# Side-chain swaps in a nanobody against an acyl carrier protein

A phenylalanine projecting from a helix was the landmark of this binding site, with a second phenylalanine and two valines nearby and charged residues around the edge. The target was an acyl carrier protein from Streptomyces, possibly one domain of a larger chain, and the binder was a nanobody. All structures and binding effects described here came from computation, and none was measured in a laboratory.

Target sequence: MSIPPEYLPDSIDQVDPAAVLAMVSEVLGIDVPVDGTFIGHGGDSFNAVVLIFRIHEAWGVEMDLLTVLNSTPNGIIQALNAALAEIQR

Starting nanobody: QVQLVESGGGSVQAGGSLRLSCAASGYTIIGKQMAWFRQAPGKGDERVAVIIPAFDVANYADSVKGRFTISQDNAKNTVYLQMNSLKPEDTALYYCASGPVGFDNPDDYNWGQGTQVTVSS

Numbering ran sequentially along each chain, without an antibody scheme. The landmark was target F53, against which the nanobody laid I52 and F55 from its CDR2 loop and V101 from CDR3. Binder V50, I52, V57 and N59 gathered around target F46, and the backbone of binder G102 hydrogen-bonded to target R54.

Each mutant was built on and compared with the reference, the best design up to that point. Swaps always refer to the nanobody.

## G31W/A58V/V101L

G31W/A58V/V101L was computed to be strongly unfavorable, and the mutant could not be placed confidently on the target. Binder G31 in CDR1 had only grazed target F53, and binder A58 in CDR2 had only grazed target F46. Binder V101 had nestled against target V50 and F53. Every swap added bulk, so crowding was a possible cause.

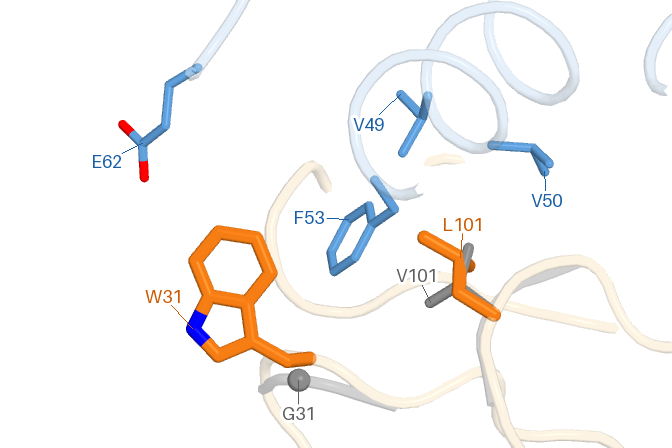
V101L and G31W near target V49, V50, F53 and E62, overlaid on the reference pose, with old side chains gray, new ones orange and target residues blue. Here and below, any dashes link polar atoms that lie close in one sampled model; the discussion ignores those that don't recur across predictions.

## G31T/A54E/N59S

Predicted affinity was far lower for G31T/A54E/N59S, which had no reliable binding mode. Binder G31 and A54, the latter in CDR2, had brushed target F53, while binder N59 had rested on target F46. The shorter serine may have lost that support, and glutamate may have been repelled by target E62.

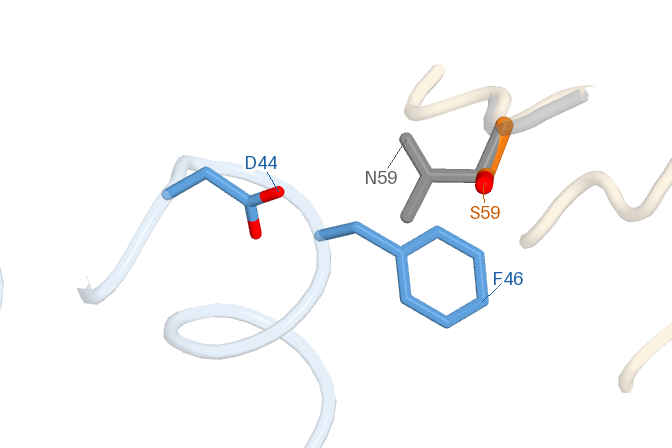
N59S near target D44 and F46, overlaid on the reference pose.

## I30T/F55M/G102L

I30T/F55M/G102L was predicted to be very damaging, leaving the binder's placement uncertain. Binder I30 in CDR1 had made no lasting contact, but F55 had lain across target V49, I52 and F53. Flexible methionine may have filled that surface less well than a rigid ring. Leucine could also have disturbed the loop's backbone hydrogen bond to target R54.

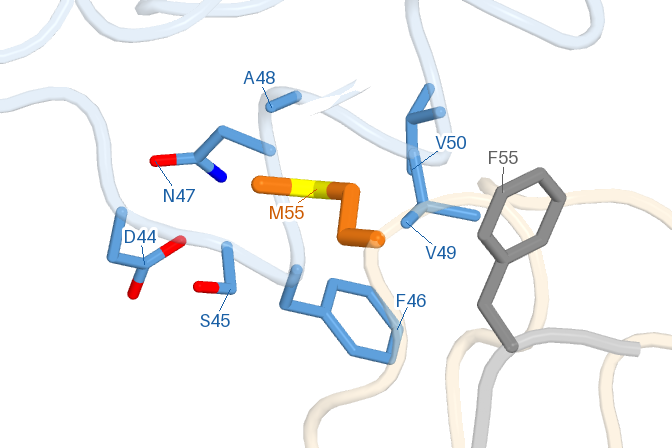
F55M beside target residues D44 through V50, overlaid on the reference pose.

## Q33F/V101W

Q33F/V101W lowered predicted affinity sharply and gave no dependable complex. Binder Q33 in CDR1 had skimmed target F46, and binder V101 had fitted against target V50 and F53. Aromatic rings often pair well with phenylalanines, but they need room, which may have been lacking here.

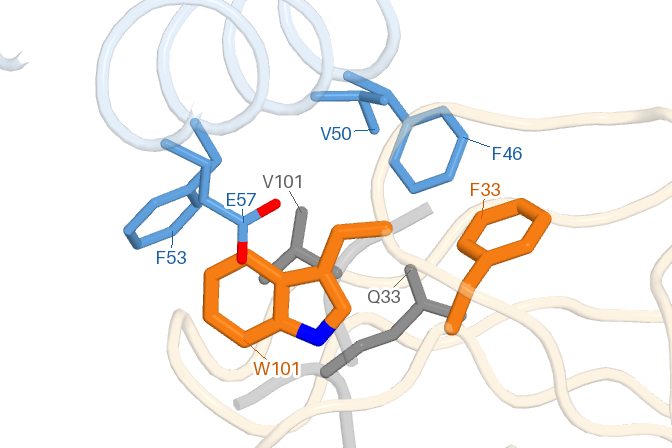
V101W and Q33F with target F46, V50, F53 and E57.

## I52V/A54F/G102Q

The computed effect of I52V/A54F/G102Q was highly unfavorable, with no trustworthy pose. Binder I52 had bridged target F46, V49 and F53, so trimming it to valine may have opened a central gap. The swaps at 54 and 102 enlarged small residues beside target F53 and R54, and their effects could not be separated from it.

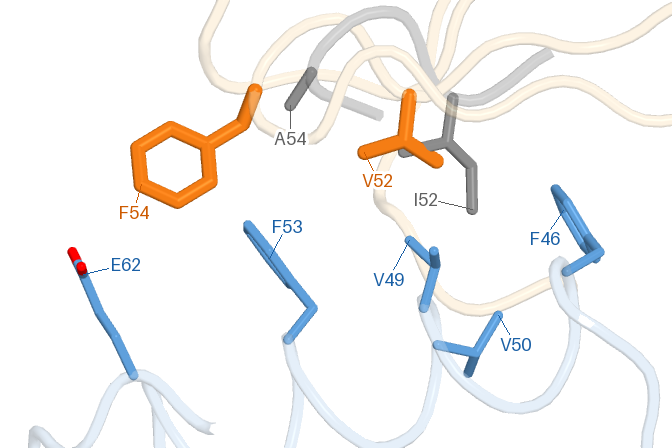
I52V and A54F with target F46, V49, V50, F53 and E62.

## I52L/G102P

I52L/G102P was predicted to be severely damaging, and its pose was unresolved. Leucine matches isoleucine in size but branches differently, which may have spoiled the fit between the target's phenylalanines. Proline restricts the backbone and lacks an amide hydrogen, a plausible problem where binder G102 had bonded to target R54.

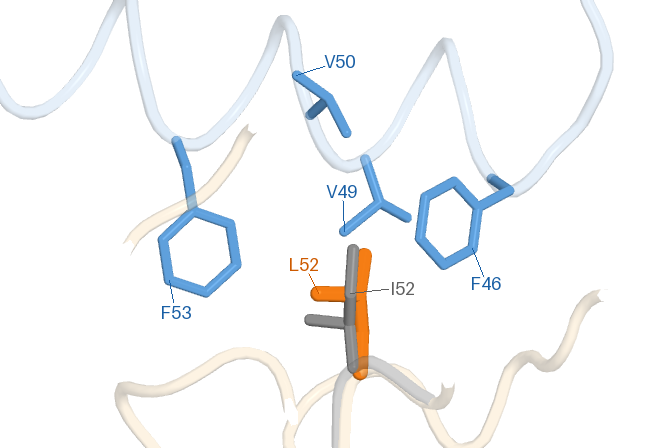
I52L among target F46, V49, V50 and F53, overlaid on the reference pose.

## F55L/V57I/N59M

For F55L/V57I/N59M, predicted affinity was much lower and no convincing arrangement emerged. Binder F55 had covered target V49, I52 and F53, while binder V57 had met target S45, F46 and V49, and binder N59 had flanked target F46. All the replacements were hydrophobic, which suggested that this CDR2 surface depended on shape as well as greasiness.

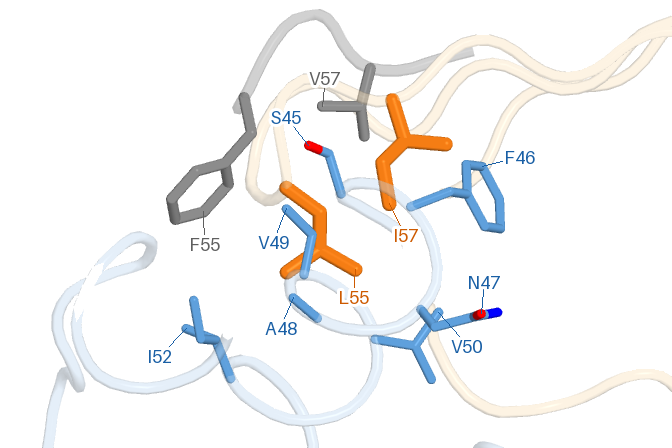
F55L and V57I beside target S45 through V50 and I52, overlaid on the reference pose.

## G31D/A58V/V101S

G31D/A58V/V101S came out strongly unfavorable in the computation, without a well-defined complex. The swaps at 31 and 58 changed residues that had scarcely reached the target. Serine at 101 put a small polar group where valine had covered target V50 and F53, perhaps sacrificing hydrophobic packing.

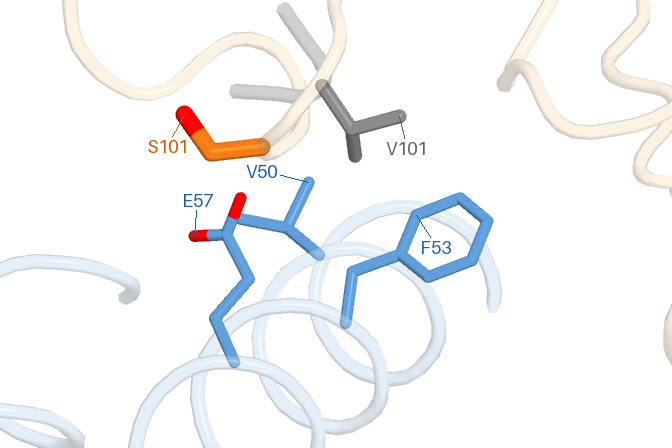
V101S with target V50, F53 and E57.

## G102N/F103L

Predicted affinity fell steeply with G102N/F103L, and the binder's position became doubtful. Binder G102 had held target R54 through its backbone, and neighboring F103 had lightly touched the same arginine. Either swap might have reshaped this stretch of CDR3.

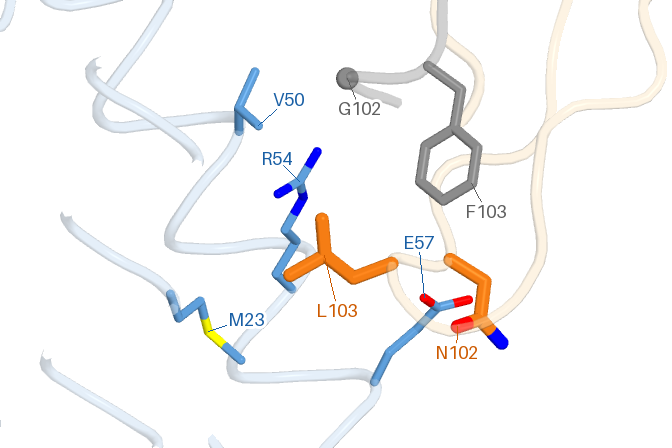
G102N and F103L with target M23, V50, R54 and E57, overlaid on the reference pose.

## I30M/V101N

I30M/V101N was predicted to be very damaging and yielded no credible pose. Binder I30 had lacked a steady partner, making the swap at 101 the likelier, though unproven, cause. Asparagine's amide needs hydrogen-bond partners, which the side chains of target V50 and F53 could not supply.

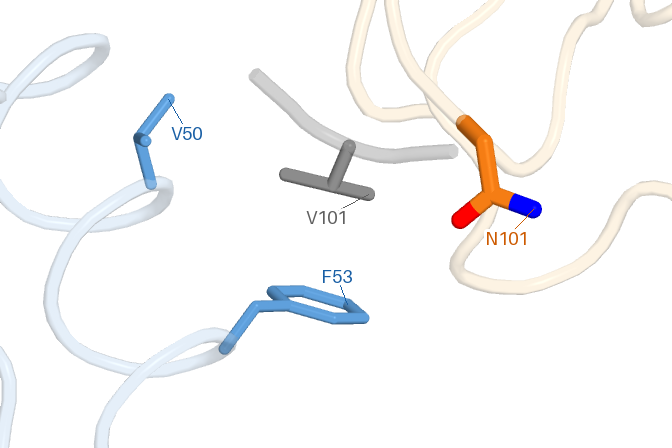
V101N near target V50 and F53, overlaid on the reference pose.

## A54R/G102E

A54R/G102E was computed to be favorable, and this mutant became the reference. Where alanine had just brushed target F53, binder R54 reached target E62 and formed a salt bridge. Binder E102 kept the backbone hydrogen bond to target R54 and added packing against target F53 and R54, although it lay near the like charge of target E57.

Both longer side chains thus found new contacts, and either or both could have produced the gain. Position 102 evidently did not require glycine, so the earlier losses involving it could not be blamed simply on adding a side chain.

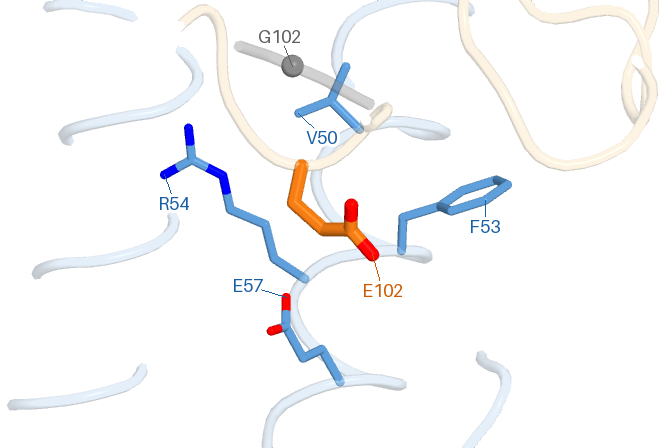
G102E with target V50, F53, R54 and E57.

## R54A/E102G/D104T

R54A/E102G/D104T had far lower predicted affinity than the new reference. Restoring alanine removed the salt bridge to target E62, and restoring glycine left only the backbone bond to target R54. Binder position 104 in CDR3 made no persistent contact before or after. The result supported the value of the R54 and E102 pair, though D104T may have contributed.

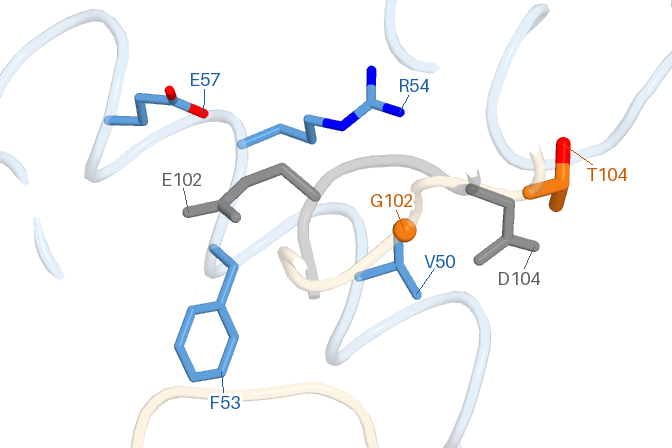
E102G and D104T with target V50, F53, R54 and E57.

## G31E/P100K/P106R

G31E/P100K/P106R was predicted to be advantageous, and all three swaps were carried forward. Binder E31 only grazed target F53, as glycine had, and CDR3 positions 100 and 106 still had no steady target partners. The contacts did not explain the gain. Removing prolines might have let the loop settle differently, or the added net positive charge might have suited the acidic target.

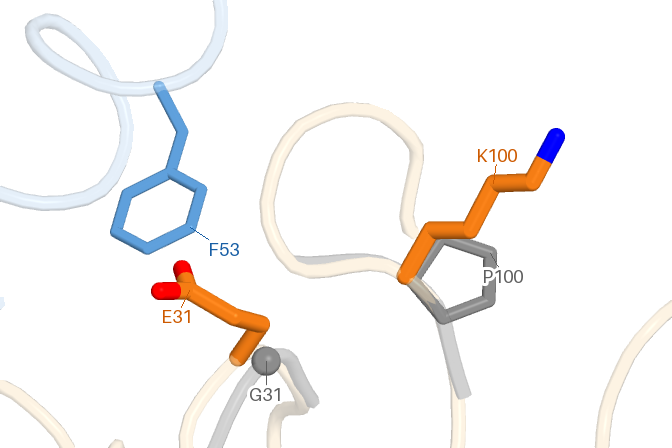
G31E and P100K with target F53.

## T28S/E31N/D56G

Predicted affinity was higher again with T28S/E31N/D56G, which took over as the reference. Binder N31 settled against target F53, and binder R54, itself unchanged, now leaned on that ring too. Positions 28 in CDR1 and 56 in CDR2 made no stable contact in either design. Closer enclosure of the ring may have helped, as may the removal of two negative charges, but no swap was isolated.

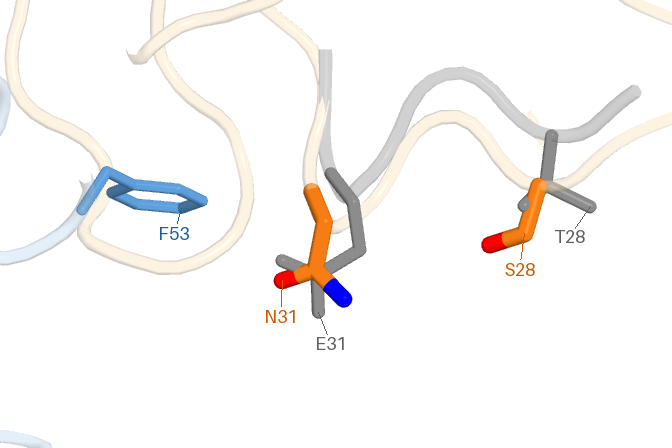
E31N and T28S with target F53.

## N31L/V101F

N31L/V101F was computed to be highly unfavorable, and confidence in the pose was lost. Binder N31 and V101 had both pressed on target F53, with V101 also meeting target V50. Leucine gave up the polar amide at 31, and phenylalanine may have overfilled the valine's space.

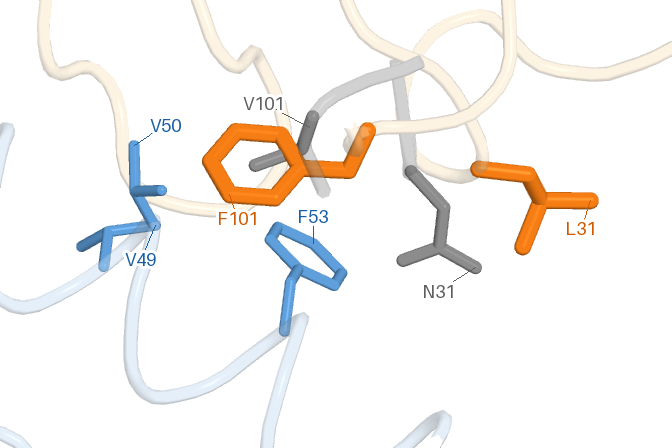
V101F and N31L with target V49, V50 and F53.

## N31F/V101W

N31F/V101W was predicted to be heavily damaging, with no secure placement on the target. Large rings replaced the compact binder residues that had flanked target F53. They may have obstructed the close approach needed by the surrounding interface.

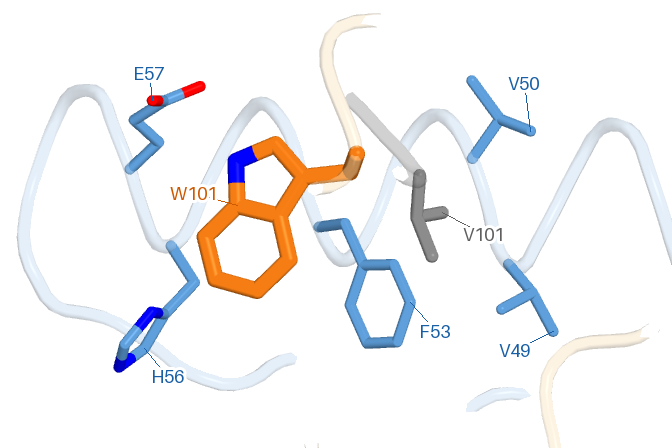
V101W with target V49, V50, F53, H56 and E57.

## The resulting design

The best design overall was the reference established by T28S/E31N/D56G. Relative to the start it carried T28S/G31N/A54R/D56G/P100K/G102E/P106R. Its predicted affinity was far higher, and its interface was modelled with confidence.

Final nanobody: QVQLVESGGGSVQAGGSLRLSCAASGYSIINKQMAWFRQAPGKGDERVAVIIPRFGVANYADSVKGRFTISQDNAKNTVYLQMNSLKPEDTALYYCASGKVEFDNRDDYNWGQGTQVTVSS

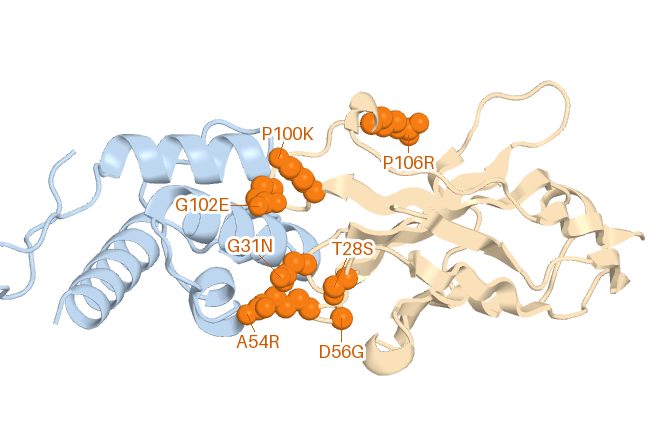
The whole final complex, with the target pale blue, the binder pale orange and side chains that differ from the start as orange spheres.

## What the predictions favored for this target

The predictions favored keeping the core that covered target F46, V49, V50 and F53: compact hydrophobic V50, I52, V57 and V101 on the binder, with aromatic F55 and the amide of N59. Every mutant that altered a member of this group fared far worse. Larger and polar replacements for binder V101 both belonged to that pattern, although other swaps always accompanied them.

At the rim, the predictions favored long charged side chains. Binder R54 paired with target E62, while binder E102 lay against target F53 and R54 and preserved the backbone hydrogen bond. Binder F103 also rested on target R54 in the final design, and a modest polar residue, binder N31, added packing on target F53.

The changes to avoid, on this computed evidence, were reshaping the CDR2 core, placing bulky hydrophobic residues at 31 and 101 together, and giving up the charged residues at 54 and 102.